# Reshaping a minibinder for bacterial ribose-5-phosphate isomerase

A leucine on a surface loop is the landmark of this site on bacterial ribose-5-phosphate isomerase. With an isoleucine from the neighbouring helix, it forms a small hydrophobic patch among polar and charged residues.

Target sequence: MKSQKLKVYLGADHRGYELKESIAGWLFEWGYEFTDLGASYLDPKDDYTVYAERVASIVAETKGSLGILLCGSGVGVDVVANKMDGVRASIGKSPAQVKAGRNDDDMNVLVIAAGYTKENEAKEMVKVFLETNFAGKARHKKRLEDIKRLEANN

The starting design was a helical minibinder of 89 residues: GLEALREALKKLNLKGRLAMVHFLLALREANAKEIAKVAKDKAKYKAAAAERKKILQMIDVAFEEVLEAIREDKRRRRRRGRGGGRRRR

Each round changed the best design so far, which I call the baseline. All structures and outcomes here came from computer prediction, and none was measured in the lab.

## Round 1: Phe63→Met and Leu67→Ile

Both changes were in the binder's third helix, where Phe63 lay against target Leu37, Arg54 and Ile58, and Leu67 rested on target Glu53. The variant's affinity was estimated to be far lower than the baseline's, and it was dropped.

No reliable bound arrangement emerged. Methionine lacks the flat ring that covered the patch, and isoleucine branches closer to the backbone than leucine, so either could have spoiled the fit.

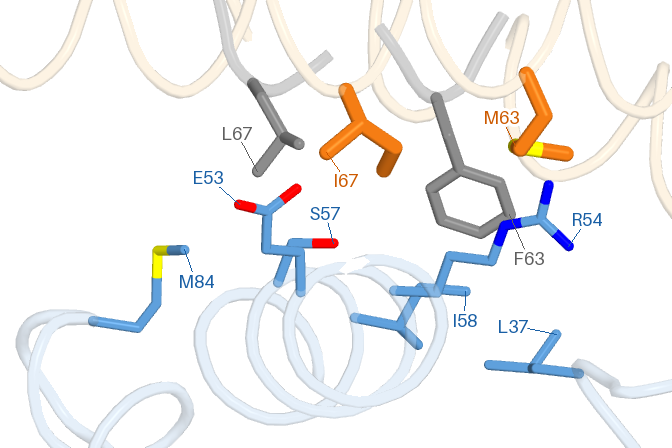
Phe63→Met and Leu67→Ile overlaid on the earlier pose, with old side chains gray, new ones orange, and target residues including Leu37, Glu53, Arg54 and Ile58 blue. These views use one predicted model apiece and draw its polar contacts as dashes; only those that persist from model to model count as bonds in the text.

## Round 2: Leu25→Ile and Ala62→Leu

Leu25, in the binder's second helix, sat against target Thr35 and Leu37, while Ala62, in its third, had no lasting target contact. With both changes swapped in, the design ended up a much weaker predicted binder and was discarded.

The variant could not be placed on the target with confidence. A bulky leucine might have crowded the binder's own helices, but this pair did not reveal which change was responsible.

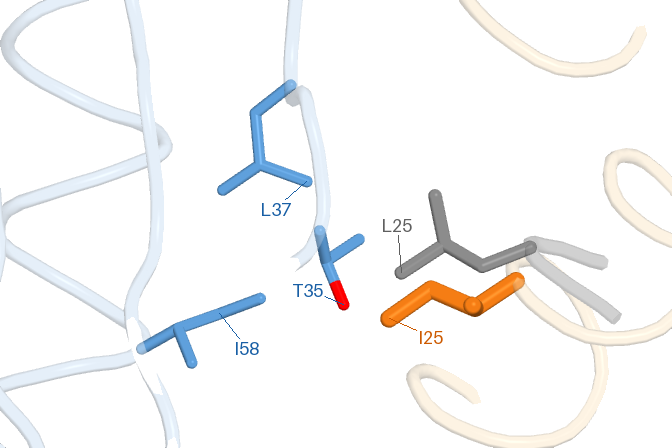
Leu25→Ile overlaid on the earlier pose, beside target Thr35, Leu37 and Ile58.

## Round 3: Leu67→Phe and Arg88→Met

Binder Leu67 leaned on target Glu53, and Arg88, in the binder's tail, had no regular partner on the target. When these changes went in, predicted affinity fell, so the baseline stayed.

The binder adopted a different pose, with Phe67 against target Leu37 and Arg54, while Met88 stayed unengaged. The larger ring may have favored the hydrophobic patch at the expense of the original alignment.

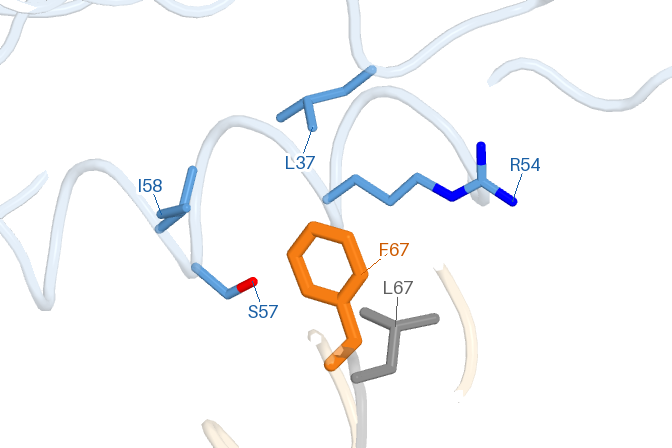
Leu67→Phe near target Leu37, Arg54, Ser57 and Ile58, with the old binder overlaid on the new pose.

## Round 4: Lys74→Arg and Arg88→Met

Lys74, in the binder's third helix, formed a salt bridge with target Asp85 and a hydrogen bond with target Asn154. Binder Arg88 had no steady contact. Introducing the pair was predicted to leave binding about the same, and it was not kept.

Arg74 instead hydrogen-bonded to the backbone of target Lys83, and Met88 found no partner. The new polar contact may have roughly offset those lost.

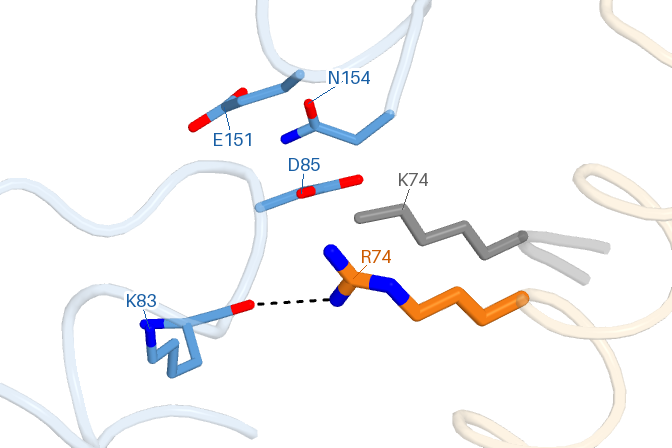
Lys74→Arg among target Lys83, Asp85, Glu151 and Asn154.

## Round 5: Leu67→Phe and Arg88→Ile

Binder Leu67, the neighbour of target Glu53, again became phenylalanine, this time with isoleucine replacing the tail's unengaged Arg88. The variant's affinity was estimated to be lower than the baseline's, and it was set aside.

The pose shifted again, putting Phe67 against target Leu37, Arg54, Ser57 and Ile58, with Ile88 making no stable contact. Two similar results with different tail residues made the phenylalanine the likelier cause. A side chain can touch more of the target while the overall fit suffers.

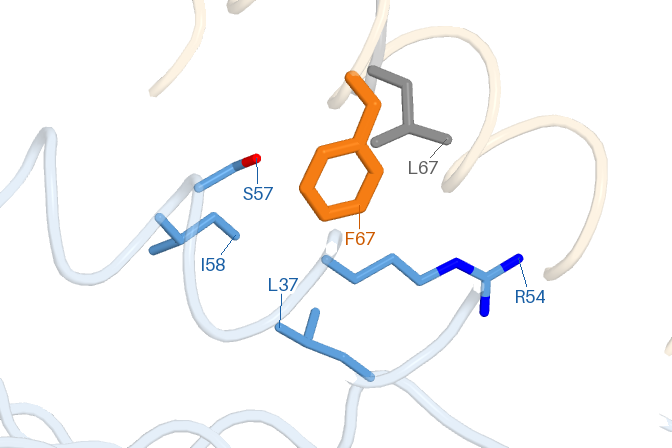
Leu67→Phe beside target Leu37, Arg54, Ser57 and Ile58, with the old binder superimposed on the new pose.

## Round 6: Leu18→Asp and Leu25→Glu

On the binder's second helix, Leu18 contacted target Glu61, and Leu25 covered target Thr35 and Leu37. With the acids swapped in, the design came out a far weaker predicted binder and was rejected.

There was no trustworthy pose to inspect. Aspartate would plausibly repel target Glu61, and glutamate would be costly to bury against target Leu37, though their effects could not be separated.

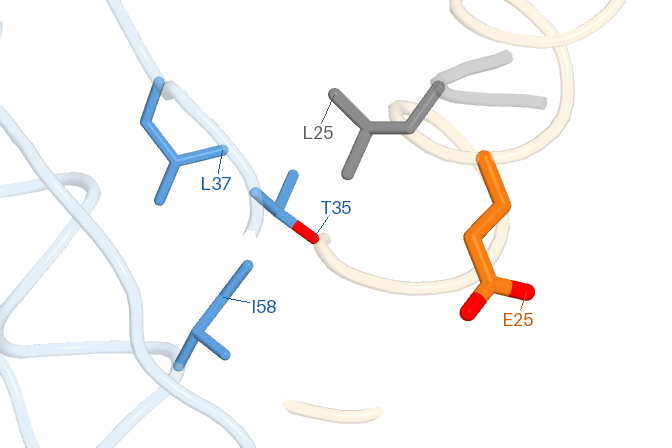
Leu25→Glu overlaid on the earlier pose, near target Thr35, Leu37 and Ile58.

## Round 7: Leu14→Ile and Asp60→Asn

Leu14, in the binder's second helix, only grazed target Glu61. Asp60, in its third, formed a salt bridge with target Arg54. When both changes went in, predicted affinity rose, and the variant became the baseline.

Ile14 settled against target Glu61, while Asn60 only brushed target Arg54. Binder Leu18 and His22 gained contact with target Ile58 as binder Phe63 lost it, and His22 also hydrogen-bonded to target Tyr9. Closer seating of the second helix apparently outweighed the lost salt bridge, but neither change could be credited alone.

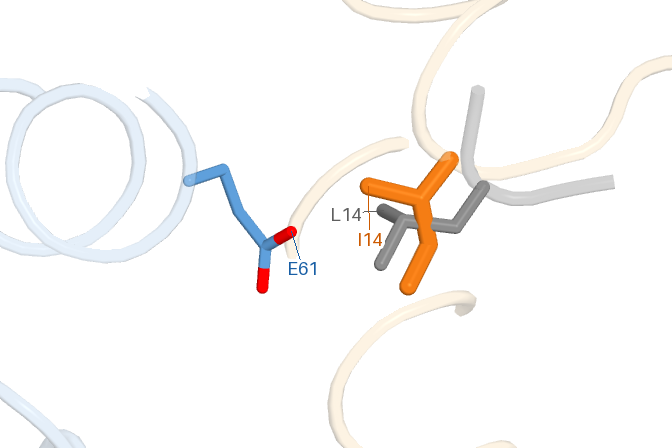
Leu14→Ile beside target Glu61.

## Round 8: Ile14→Val and Arg52→Gln

Binder Ile14 now rested on target Glu61, and Arg52, in the binder's third helix, lightly touched target Ser40. Introducing these changes left predicted binding essentially intact, and the baseline was retained.

Val14 still reached target Glu61, whereas Gln52 had no steady contact. Valine is β-branched like isoleucine, which may explain why it filled the same role despite being smaller.

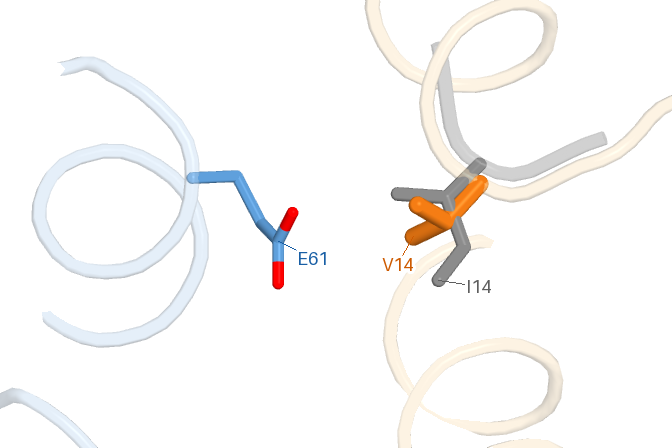
Ile14→Val beside target Glu61.

## Round 9: Glu7→Gln and Val66→Thr

Glu7, in the binder's first helix, had no consistent target contact, and Val66, in its third, just skimmed target Ser57. This variant's affinity was estimated to be below the baseline's, so it was dropped.

Neither new residue engaged the target steadily. Binder Leu18 and His22 lost target Ile58, although binder Phe63 regained it and binder Arg77 formed a salt bridge with target Asp85. A polar threonine may have disturbed how the helices sat together, but it was not tested alone.

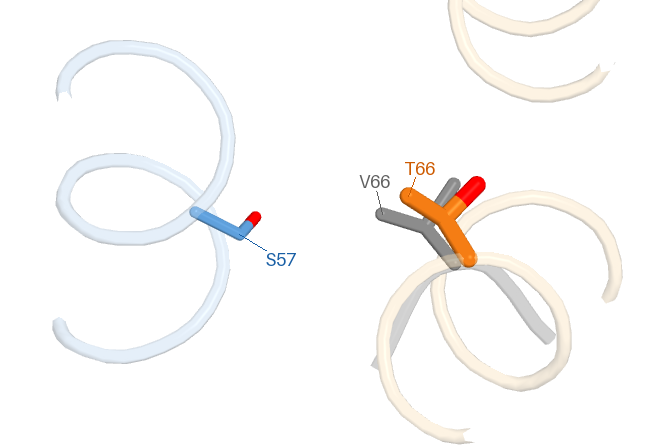
Val66→Thr beside target Ser57.

## Round 10: Leu18→Pro and Arg28→Tyr

In the binder's second helix, Leu18 lay against target Ile58 and Glu61, and Arg28 hydrogen-bonded to the backbone of target Asp36. Swapping in proline and tyrosine gave a much weaker predicted binder, which was discarded.

No convincing complex was found. Proline lacks the backbone NH that a helix needs, and tyrosine cannot reproduce arginine's flexible, charged hydrogen-bonding group. Either could have contributed.

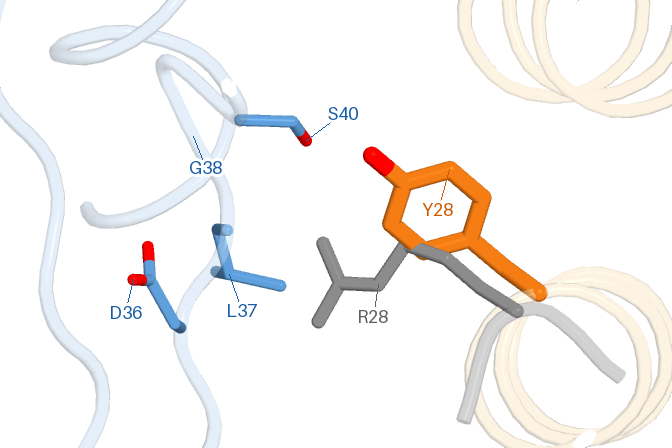
Arg28→Tyr overlaid on the earlier pose, near target Asp36, Leu37, Gly38 and Ser40.

## Round 11: Leu56→Met and Phe63→Trp

On the binder's third helix, Leu56 contacted target Ser40, and Phe63 covered target Leu37 and Arg54. Once these changes were in, predicted affinity fell sharply, and the baseline stood.

The binder's placement became uncertain. Tryptophan may have been too large for the space. Both replacements of Phe63 had now fared badly, though each came with a second change.

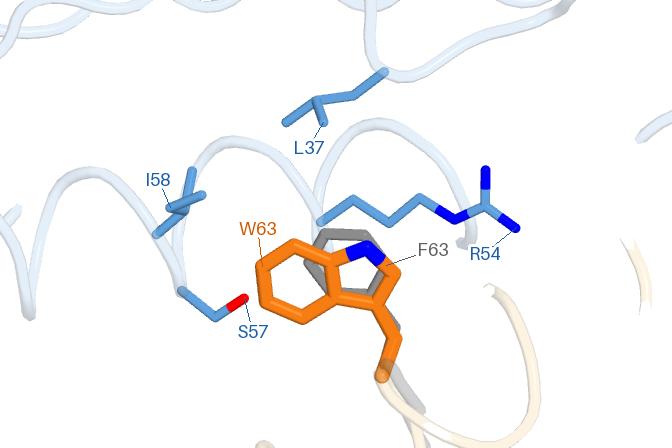
Phe63→Trp overlaid on the earlier pose, among target Leu37, Arg54, Ser57 and Ile58.

## Round 12: Leu25→Thr and Arg28→Met

Binder Leu25 sat on target Leu37, and binder Arg28 bonded to the backbone of target Asp36. Introducing threonine and methionine was predicted to lower binding greatly, and neither was kept.

Thr25 contacted target Thr35 instead, and Met28 merely grazed target Ser40. Binder His22 shifted its packing from target Ile58 to Tyr9, and binder Leu67 left target Glu53. Binder Asn60 and Phe63 picked up target Arg54 and Ile58, respectively. Those gains probably could not repay the lost backbone bond and the reduced cover over target Leu37.

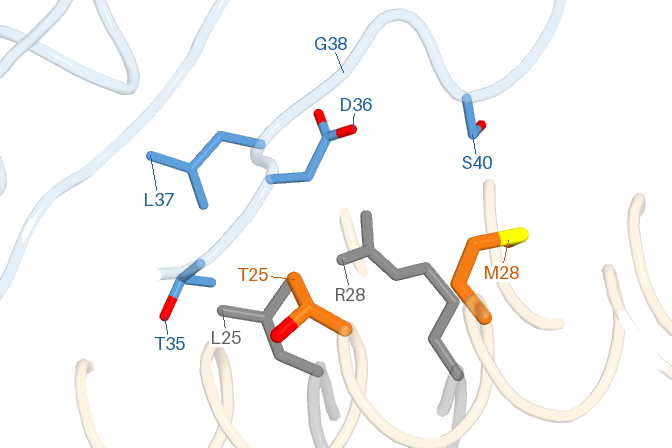
Leu25→Thr and Arg28→Met along target Thr35, Asp36, Leu37, Gly38 and Ser40.

## Round 13: Ala32→Arg and Arg78→Lys

Ala32, in the binder's second helix, had no stable target contact. Arg78, in its third, lay against target Asn154 and hydrogen-bonded to that residue's backbone. The variant's affinity was estimated to be far below the baseline's, and it was rejected.

Arg32 found no partner, and Lys78 scarcely reached target Asn154. Binder His22 lost its packing against target Ile58, as did binder Lys74 against target Asp85, while binder Asn60 and Phe63 again gained target Arg54 and Ile58. The shorter lysine may have loosened this end of the interface, though Arg32 could also have mattered.

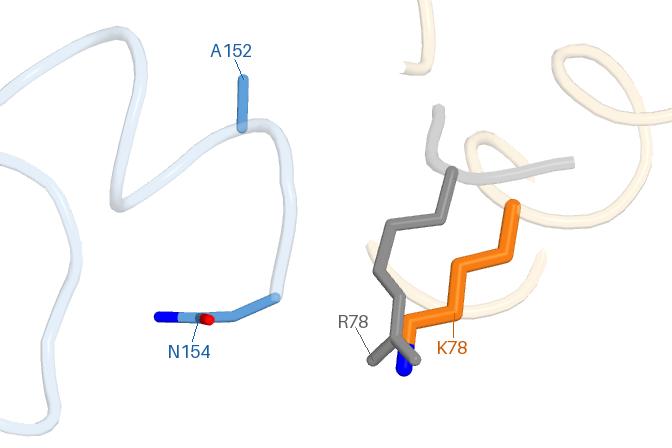
Arg78→Lys beside target Ala152 and Asn154.

## Round 14: Lys15→Ser and His22→Ile

Both positions were on the binder's second helix. Lys15 had no regular target contact, while His22 hydrogen-bonded to target Tyr9 and rested on target Ile58. With the pair swapped in, the design ended up a far weaker predicted binder and was dropped.

Ser15 stayed unengaged, and Ile22 only brushed target Tyr9. Binder Asn60 and Phe63 once more gained target Arg54 and Ile58. Isoleucine's inability to supply histidine's hydrogen bond was one plausible cause, and serine's poor helix-forming tendency was another.

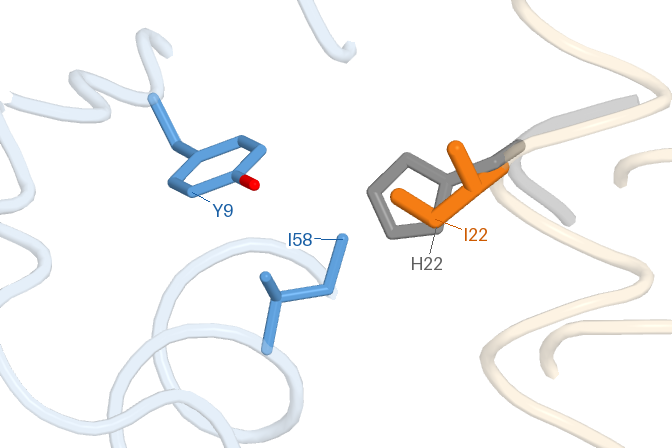
His22→Ile beside target Tyr9 and Ile58.

## Round 15: Leu25→Ile and Arg71→Gln

Binder Leu25 contacted target Leu37, and Arg71, in the binder's third helix, had no steady partner on the target. When these changes went in, predicted affinity rose, and both were carried forward.

Ile25 covered target Thr35 as well as Leu37, while Gln71 made no lasting contact. Binder His22 now also leaned on target Tyr9, and binder Arg28 and Arg52 hydrogen-bonded to target Ser40, the latter through its backbone. Isoleucine may have seated the binder better along this loop, although an indirect effect of Gln71 remained possible. Its presence in round 2 suggested that the loss there came from Ala62→Leu or the different baseline.

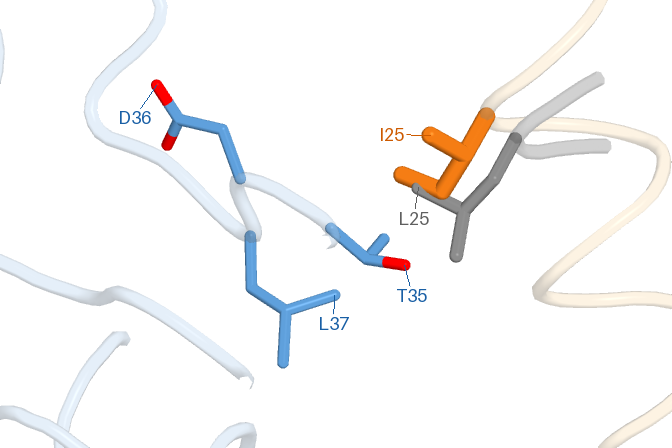
Leu25→Ile beside target Thr35, Asp36 and Leu37.

## The final design and what this target wants

The best design overall came from round 15 and carried Leu14→Ile, Leu25→Ile, Asp60→Asn and Arg71→Gln. It was predicted to bind better than the start, with a confidently modelled interface.

Final sequence: GLEALREALKKLNIKGRLAMVHFLIALREANAKEIAKVAKDKAKYKAAAAERKKILQMINVAFEEVLEAIQEDKRRRRRRGRGGGRRRR

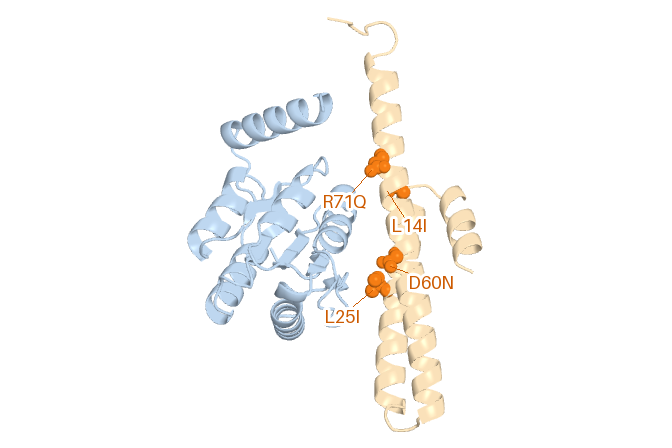
The final complex, with the target pale blue, the binder pale orange and side chains that differ from the start as orange spheres.

On the binder's second helix, the predictions favored a hydrophobic stripe: isoleucine or valine at 14 against target Glu61, leucine at 18 against target Ile58 and Glu61, and isoleucine or leucine at 25 over target Leu37. They also favored hydrogen-bonding side chains alongside it, with binder His22 reaching target Tyr9 and binder Arg28 reaching target Asp36 and Ser40.

On the third helix, they favored phenylalanine at 63 over target Leu37 and Arg54, leucine at 67 against target Glu53, lysine or arginine at 74 near target Asp85, and arginine at 78 for target Asn154. Binder position 60 did not need a salt bridge, and its neutral asparagine ended up hydrogen-bonded to target Arg54. Binder Ile70 lay against target Ser57, Glu61 and Met84 but was never varied.

The predictions disfavored variants with acids, proline or threonine in the hydrophobic stripe, a replacement for Phe63, threonine at 66, phenylalanine at 67, or lost hydrogen bonds at binder positions 22, 28 and 78. Because every change came paired with another, these preferences remain inferences.